Reading a binder through its mutants: a two-helix minibinder against a ComK family protein

The target is a ComK family protein from an Acholeplasmataceae bacterium.

Target sequence: MIKYIINTPYGSKIIKQGEIVESKLNNLSIIKRLCLQNLFTYEGYLKAVTKIFNVKHNIPVYINKDNLFIPIKRVREYDNIWINYQTVLTFYETNSKTTIVFNDYEKIIINLKYNLFNRRVELLNRIVKYQKTSKNTPFLNLKP

Starting binder, the first reference: QEVYSLSELEEIVKILQEILKKLHEVLEEIKESENPDEEKIRFIEEQIKQVEKEIIKYARQVKERRLEEQ

Predicted structure:
Amino acid sequence: MIKYIINTPYGSKIIKQGEIVESKLNNLSIIKRLCLQNLFTYEGYLKAVTKIFNVKHNIPVYINKDNLFIPIKRVREYDNIWINYQTVLTFYETNSKTTIVFNDYEKIIINLKYNLFNRRVELLNRIVKYQKTSKNTPFLNLKP
Amino acid sequence: QEVYSLSELEEIVKILQEILKKLHEVLEEIKESENPDEEKIRFIEEQIKQVEKEIIKYARQVKERRLEEQ
């Protein structure tokens, strides 16, 4: 399972539990590919989330149960990191930044304030709840 | 038997995260003062380490409990 994806000069590194995979695609291209593999486009997803949740920037991407990605910076920034929230055990503040602890107990410090990361986690949770409700109850199933 | 419910465990983690945030704020204020008290800095840094350990401990219990309740 992917933990996080960082850019490199020649593509990206995909950090998994116990393994690092190098790719010629940058980290945003990896996210776009995962979206297509799940039968939707990243751009269409952003447009829908922006409209439904009235948000504009740094939007988390819910792809499937194993792939829930949170960007720490603008998605086109070289130094953006995509964090797979499914692999996060916990997170907490460290000197005006955020420490992320993964399920394998590895830690990274990201250059994003704790309150800002937490807001993105909250938005991701809202997106997940919305998607589950929309798939199971289209519009006329008002009573089970 | 477990002592805490899942919702109680989740609240404990949330409270500990808030405490840790406050500890870092106090530490920053002391370090930025004109004559920083090194003993107080060291004490707060030790409290930070202890709270981090507690966050990880209870976060693990939350995860284990969620897997059991699937």

Every structure and every change in binding described here comes from a computational model that judges predicted interfaces; none of it has been measured.

1. Binder residue S5 lies in the loop before helix 1 and has no lasting contact with the target. What happens with S to T at position 5? Prediction: affinity is expected to stay about the same. T5 makes no lasting contact either, and the substitution adds only a methyl group away from the interface. The reference keeps S5.

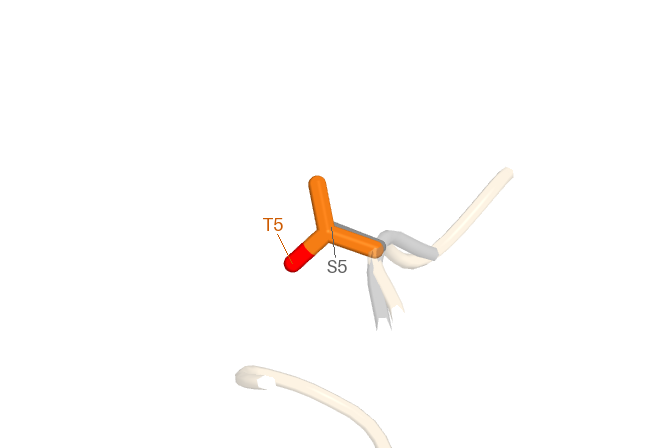
Close-up of S5T, with the old side chain gray and the new one orange; no target residue (blue) is close enough to be drawn. Only one of the repeated predictions is pictured each time, with dashes for its possible hydrogen bonds; a bond that most other predictions lack is treated as absent in the text.

2. On helix 2, E52 lies against target residue Y92, and I55 touches target T90 and Y92. What do E to D at position 52 and I to A at position 55 do together? Prediction: the mutant is expected to be a weaker binder. The model gives no reliable placement for it, so its new contacts can't be read. Both new side chains are shorter, which probably leaves Y92 less well covered, but the pair doesn't show which substitution matters more. The reference is unchanged.

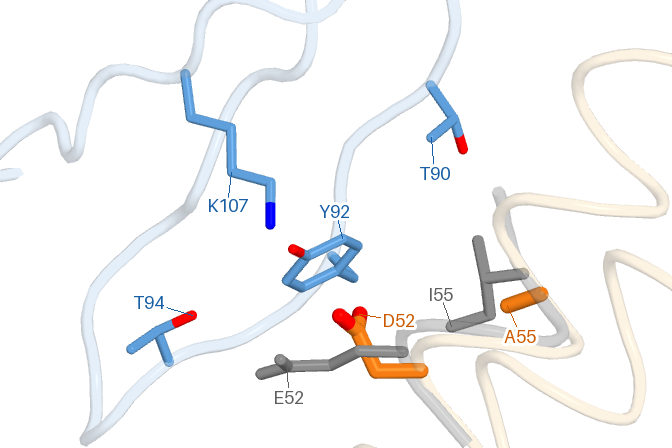
Close-up of E52D and I55A, laid onto the earlier design's pose, with target residues T90, Y92, T94 and K107.

3. Q17, on helix 1, uses its side chain to hydrogen-bond to the backbone of target F91. How does Q to K at position 17 compare? Prediction: this mutant comes out ahead. K17 keeps the bond to the F91 backbone and adds one to T90. Elsewhere, I56 gains contact with V101, while H24 no longer rests on E93 and I55 no longer touches T90. The extra polar contact at T90 is the likeliest reason for the gain. The reference now carries K17.

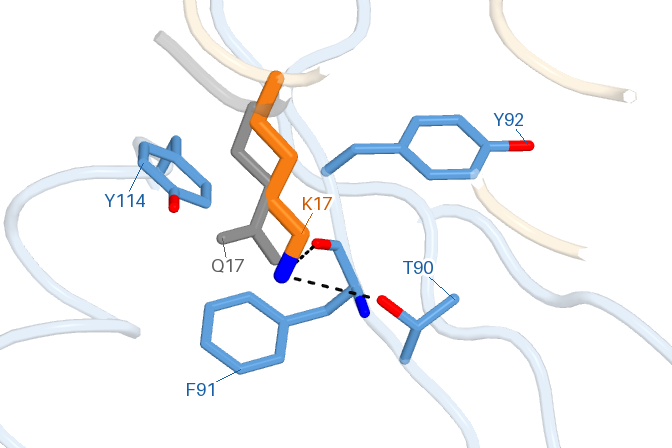
Close-up of Q17K, with target residues T90, F91, Y92 and Y114.

4. Further along helix 2, R60 lies against target Y105, while K63 touches L89 and hydrogen-bonds to N103. What follows from R to Y at position 60 with K to E at position 63? Prediction: binding is predicted to be badly impaired. No dependable pose emerges, so the new contacts are unknown. Two positive charges are lost and a negative one appears, which may suit this patch poorly, though the two effects can't be separated. The reference stays as it was.

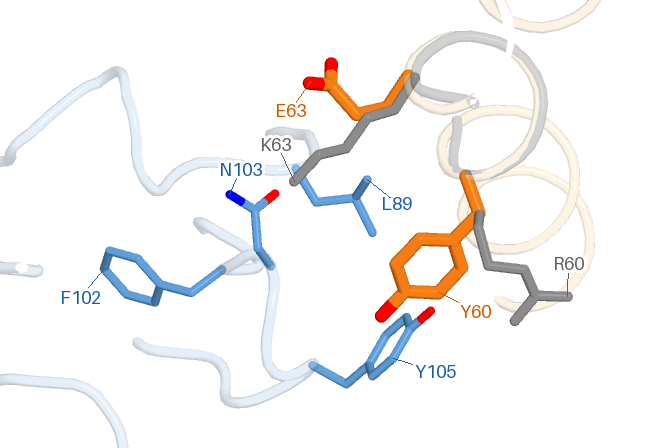
Close-up of R60Y and K63E, laid onto the earlier design's pose, with target residues L89, F102, N103 and Y105.

5. K17 now bonds to T90 and to the F91 backbone, and E28, near the end of helix 1, only grazes target N95. What do K to R at position 17 and E to L at position 28 do as a pair? Prediction: the pair is expected to reduce affinity. R17 keeps both hydrogen bonds and also reaches Y114, while L28 has no lasting contact. E52 gains a salt bridge with K107, but H24 loses its bond to the E93 backbone, A59 its contact with L89, and R60 its contact with Y105. Those losses on both helices may outweigh the gains. The reference keeps K17 and E28.

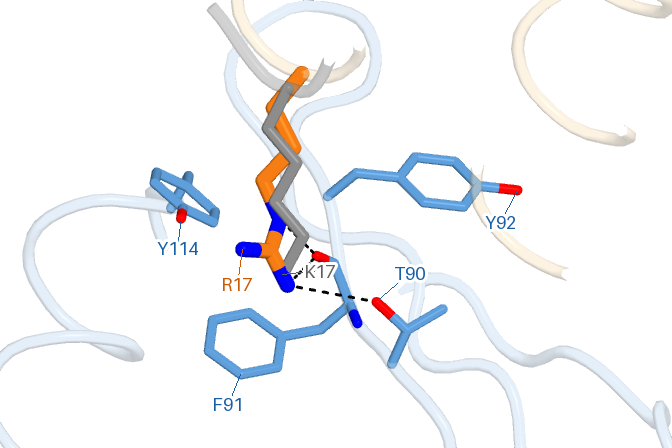
Close-up of K17R, with target residues T90, F91, Y92 and Y114.

6. What if position 17 goes from K to Q, giving up a residue that bonds to T90 and the F91 backbone, while P36, in the loop between the helices and clear of the target, goes from P to K? Prediction: the mutant comes out behind. Q17 still bonds to the F91 backbone and now bonds to Y114 and rests on it, but its bond to T90 is gone; K36 touches nothing. I55 regains T90. Losing the T90 bond is a plausible cause, in line with the earlier comparison of Q and K here. The reference is unchanged.

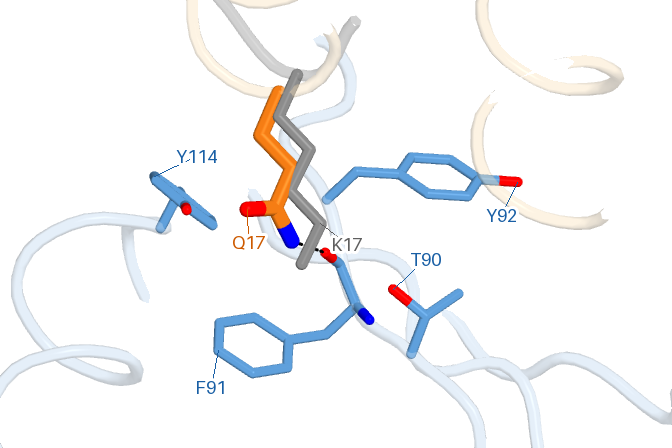
Close-up of K17Q, with target residues T90, F91, Y92 and Y114.

7. I56, on helix 2, sits against target V101 and Y105, and K63 touches L89 and bonds to N103. Can I to F at position 56 and K to L at position 63 replace them? Prediction: this double mutant is expected to be a weaker binder. F56 meets the same two residues, but L63 has only light contact with L89 and N103. K17 gains contact with Y92, K21 a salt bridge with E93, and E52 a hydrogen bond to Y92; against that, H24 loses its bonds to E93 and N95, and I55 leaves Y92. A leucine side chain can't hydrogen-bond to N103, which may be part of the cost. The reference holds.

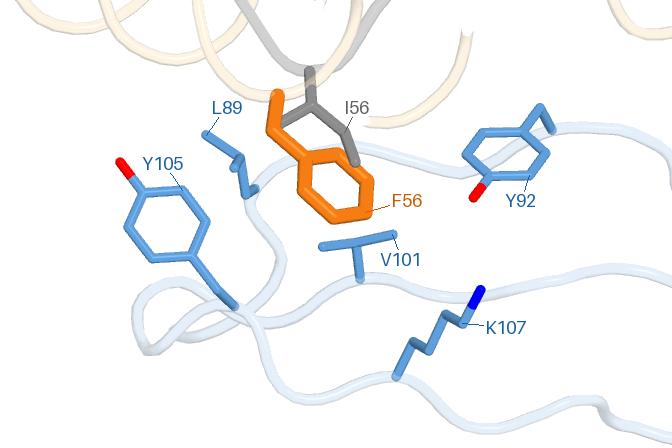
Close-up of I56F, with target residues L89, Y92, V101, Y105 and K107.

8. Consider K to S at position 17, where K17 bonds to T90 and the F91 backbone, together with A to E at position 59, where the small A59 nestles against L89 and T90 from helix 2. Does the interface survive? Prediction: binding is predicted to be impaired. The binder settles in a different pose, and neither S17 nor E59 keeps a lasting contact. Serine is short and uncharged, and glutamate brings bulk and charge to a tight spot; either could contribute. The reference is retained.

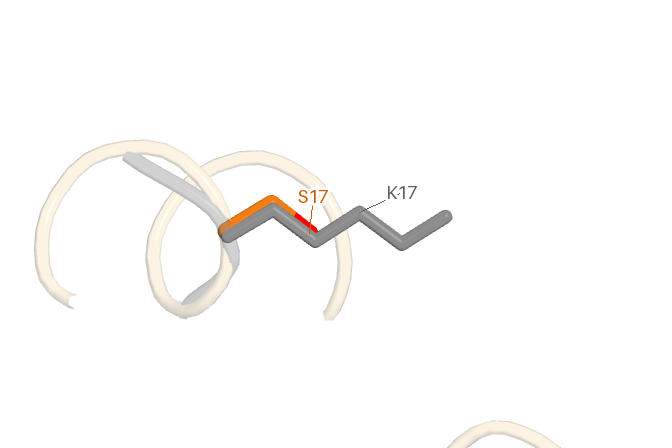
Close-up of K17S, with the old binder laid onto the new pose; no target residue is close enough to be drawn.

9. Now position 17 changes alone, from K to L, with the same bonds to T90 and the F91 backbone at stake. Is a greasy side chain enough? Prediction: the mutant is expected to be a far weaker binder. Its placement is too uncertain to read contacts from. Leucine can't form side-chain hydrogen bonds, so losing both is the likely reason. K17 remains in the reference.

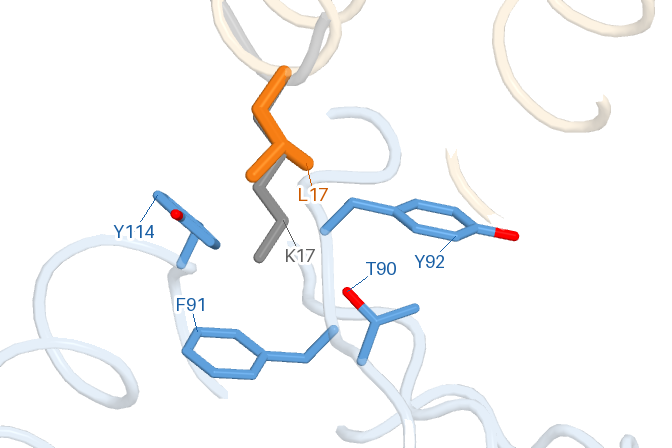
Close-up of K17L, laid onto the earlier design's pose, with target residues T90, F91, Y92 and Y114.

10. E28 has only a glancing contact with target N95. What does E to L at position 28 do by itself? Prediction: affinity is expected to be essentially unchanged. L28 makes no lasting contact, so little was there to lose. This also suggests that K17R, rather than E28L, accounts for most of the shortfall when the two were combined. The reference keeps E28.

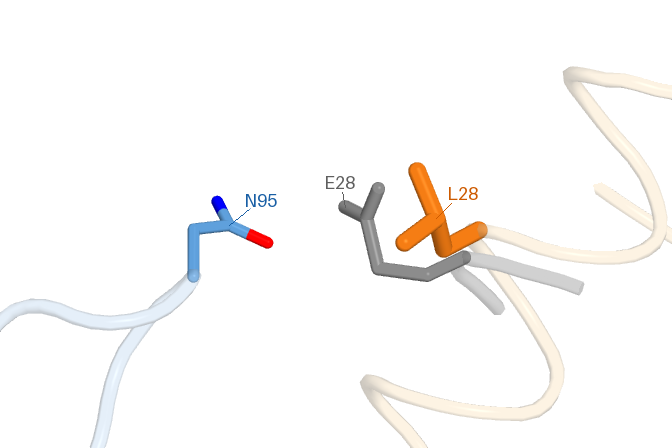
Close-up of E28L, with target residue N95.

11. Two charged residues on helix 2 become greasy: E to L at position 52, where E52 rests on Y92, and K to L at position 63, where K63 touches L89 and bonds to N103. How does the target take it? Prediction: this mutant falls far behind. No trustworthy pose is found. Leucine removes the charge at both places and the bond to N103, a likely but unseparated pair of losses. The reference does not change.

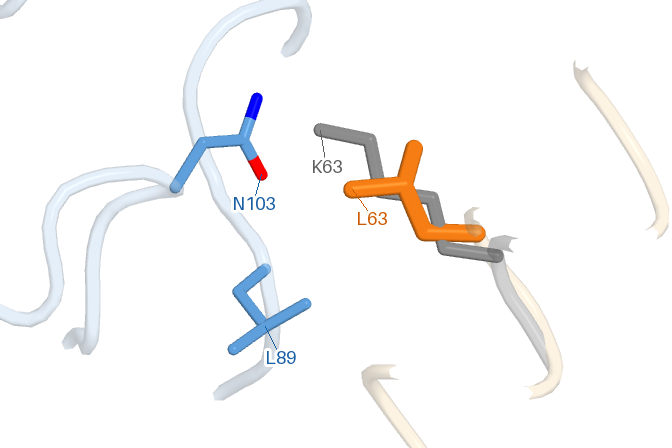
Close-up of K63L, with target residues L89 and N103.

12. S7 sits at the start of helix 1, away from the target. Does S to P at position 7 matter? Prediction: no real change in affinity is expected. P7 also stays clear of the target, and proline is often tolerated in the first turn of a helix. S7 stays in the reference.

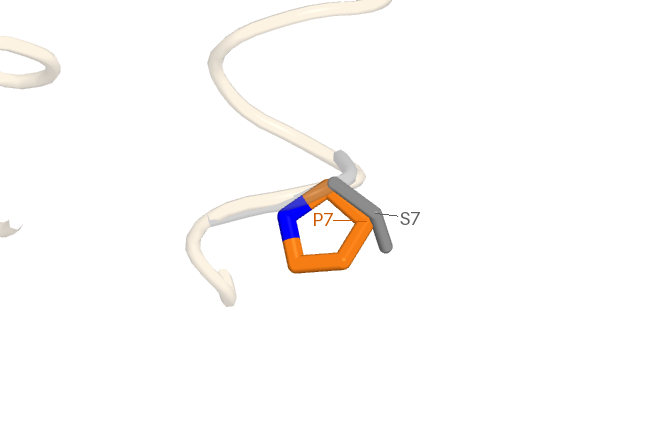
Close-up of S7P; no target residue is close enough to be drawn.

13. H24, on helix 1, bonds to the backbone of E93 and N95 and to the N95 side chain, and lies against T94; I55 touches Y92. What do H to L at position 24 and I to V at position 55 do together? Prediction: the pair is expected to enhance affinity. L24 gives up the hydrogen bonds and settles on Y92 and T94, while V55 only brushes T90. K21 gains a salt bridge with E93 and E52 a hydrogen bond to Y92, though E25 now sits near the like-charged E93 and K63 loses contact with L89. Greasy contact between L24 and the Y92 ring may help, but the credit belongs to the pair. The reference now carries L24 and V55.

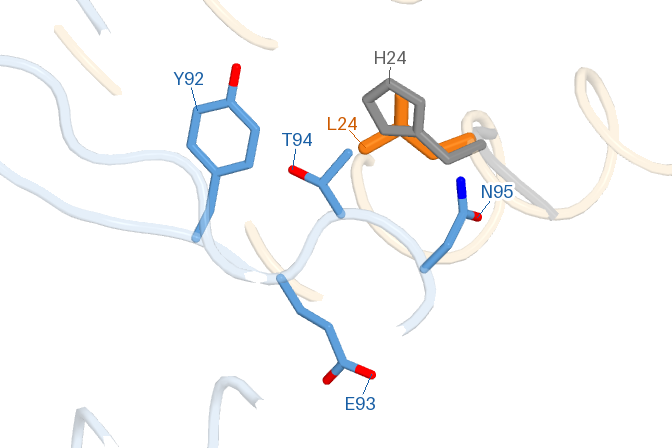
Close-up of H24L, with the old binder laid onto the new pose and target residues Y92, E93, T94 and N95.

14. K63 still hydrogen-bonds to N103. Can K to H at position 63, another polar residue, stand in? Prediction: affinity is expected to drop sharply. H63 makes no lasting contact with the target. Histidine is shorter than lysine, which may be why the bond is lost. K63 stays.

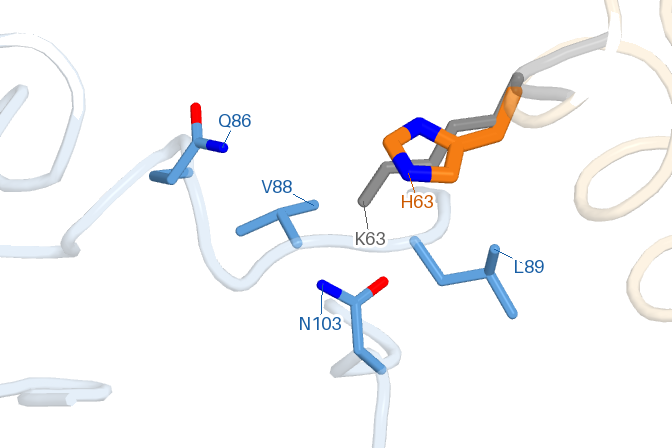
Close-up of K63H, with target residues Q86, V88, L89 and N103.

15. In the current reference K17 bonds to T90 and the F91 backbone and also touches Y92. With charge preserved, how does K to R at position 17 fare alone? Prediction: the mutant is expected to be a much weaker binder. It has no reliable pose, so the contacts don't explain the drop; arginine's bulkier end group is one possible cause. The reference keeps K17.

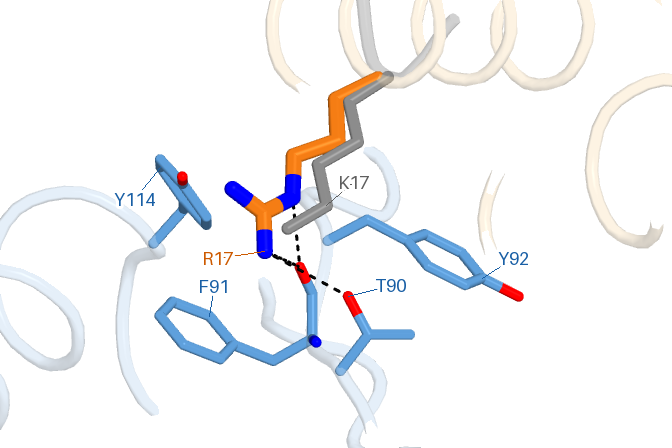
Close-up of K17R, with target residues T90, F91, Y92 and Y114.

16. A59 touches T90, and K63 bonds to N103. What happens with A to Y at position 59 and K to T at position 63? Prediction: binding is predicted to be severely impaired. The model can't place this mutant dependably. Tyrosine is far larger than alanine and threonine much shorter than lysine, so crowding and lost reach are both plausible. The reference is unaltered.

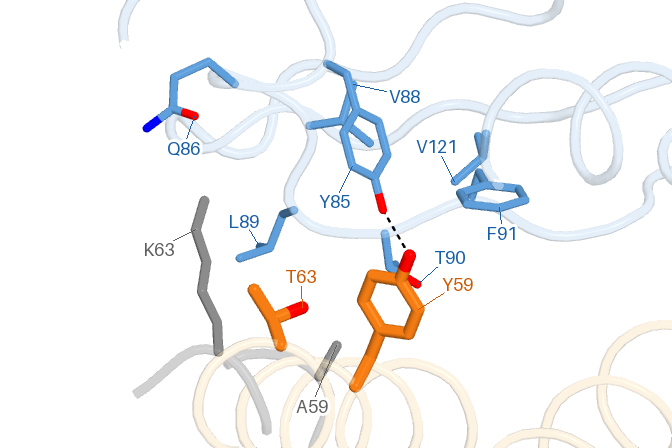
Close-up of A59Y and K63T, with target residues Y85, Q86, V88, L89, T90, F91 and V121.

17. E25 lies near target E93, a pairing of like charges, while E52 bonds to Y92, rests on it and forms a salt bridge with K107. Do E to H at position 25 and E to W at position 52 improve matters? Prediction: the double mutant comes out far behind. Its pose is unreliable. Tryptophan has no negative charge to offer K107, so that loss may outweigh any relief near E93. Both glutamates stay.

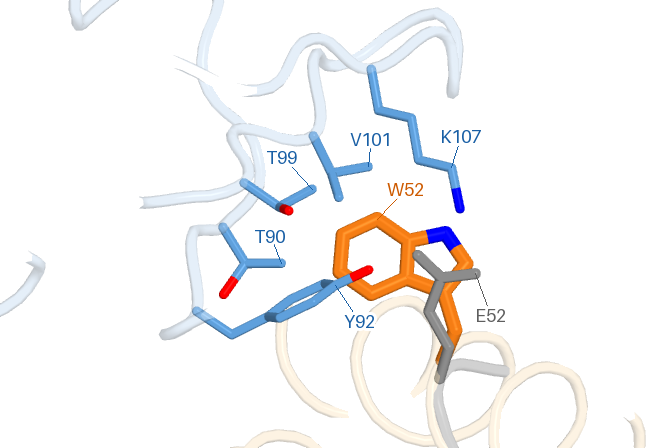
Close-up of E52W, laid onto the earlier design's pose, with target residues T90, Y92, T99, V101 and K107.

18. E28 now rests against N95, in a reference that carries L24 and V55. Does E to L at position 28 behave as it did before? Prediction: this time it is expected to be a stronger binder. L28 touches N95 just as E28 did, so the contacts don't explain the gain. The changed surroundings must matter, since the same substitution was neutral earlier. The reference now carries L28.

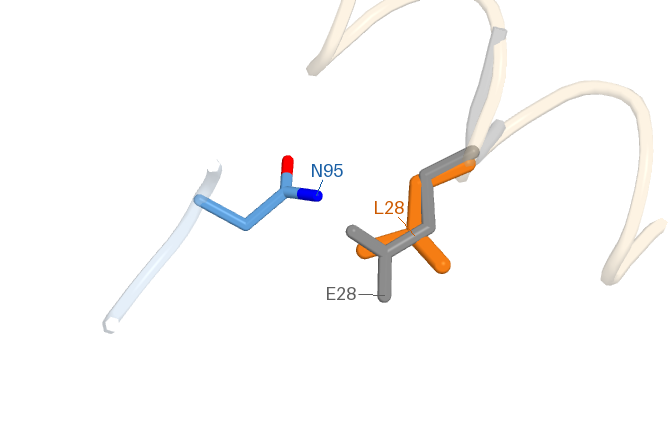
Close-up of E28L, with target residue N95.

19. K21 touches E93 and forms a salt bridge with it, while L27, also on helix 1, faces no target residue. What do K to A at position 21 and L to D at position 27 do together? Prediction: the mutant comes out ahead. A21 still touches E93 but without the salt bridge, and D27 makes no target contact. The contacts don't account for the gain; swapping an exposed greasy residue for a charged one at position 27 may help the binder itself. The reference now carries A21 and D27.

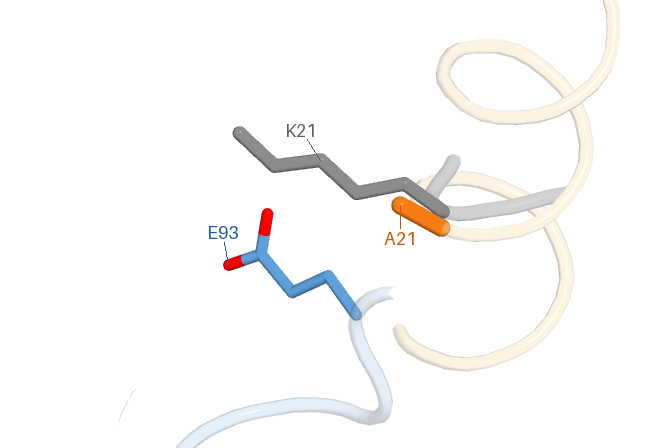
Close-up of K21A, with target residue E93.

This last mutant is the overall best, and it is predicted to bind far better than the starting design.

Final binder: QEVYSLSELEEIVKILKEILAKLLEVDLEIKESENPDEEKIRFIEEQIKQVEKEVIKYARQVKERRLEEQ

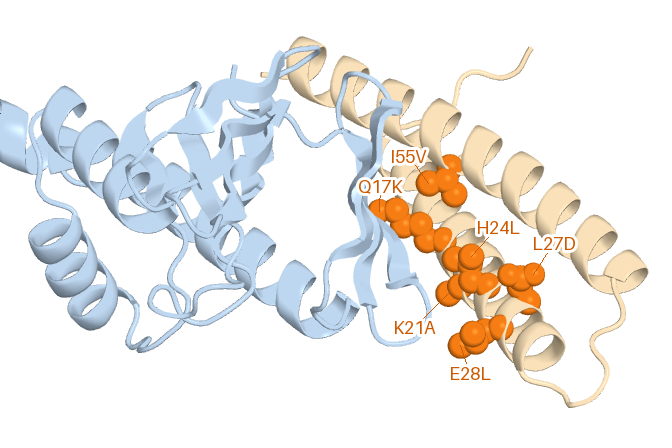
The whole final complex, with the target pale blue, the binder pale orange, and the side chains that differ from the start shown as orange spheres.

What does this target want from a binder? The predictions favor a helix 1 that pairs one well-placed lysine with greasy contacts. K17 is the clearest case: it bonds to T90 and the F91 backbone, and alone it outdoes glutamine, while leucine and arginine, each tested alone, fall far behind. So neither grease nor positive charge is enough there. Further along, leucine at 24 against Y92 and T94 is favored, though it was tested only alongside I55V. Leucine at 28 helps in that later setting but not before it. Alanine at 21 is acceptable beside E93, at least when paired with L27D.

On helix 2, the predictions favor keeping E52, which meets Y92 and K107; aspartate, leucine and tryptophan all fared worse, though always with a second substitution. K63, bonded to N103, should stay lysine: histidine alone costs a great deal, and every pair that replaced it also lost ground. A small residue at 59 looks wise near T90, since glutamate and tyrosine both came with losses, again in pairs. I56 against V101 and Y105, and R60 against L89 and Y105, are sensible to keep, but their evidence is also from pairs.

What to avoid, then, is removing the charge at 52 or 63, adding bulk at 59, or assuming that a similar residue can replace K17. Substitutions at 5 and 7, away from the target, changed little. And a substitution that is neutral in one reference deserves another try once its neighbors have changed.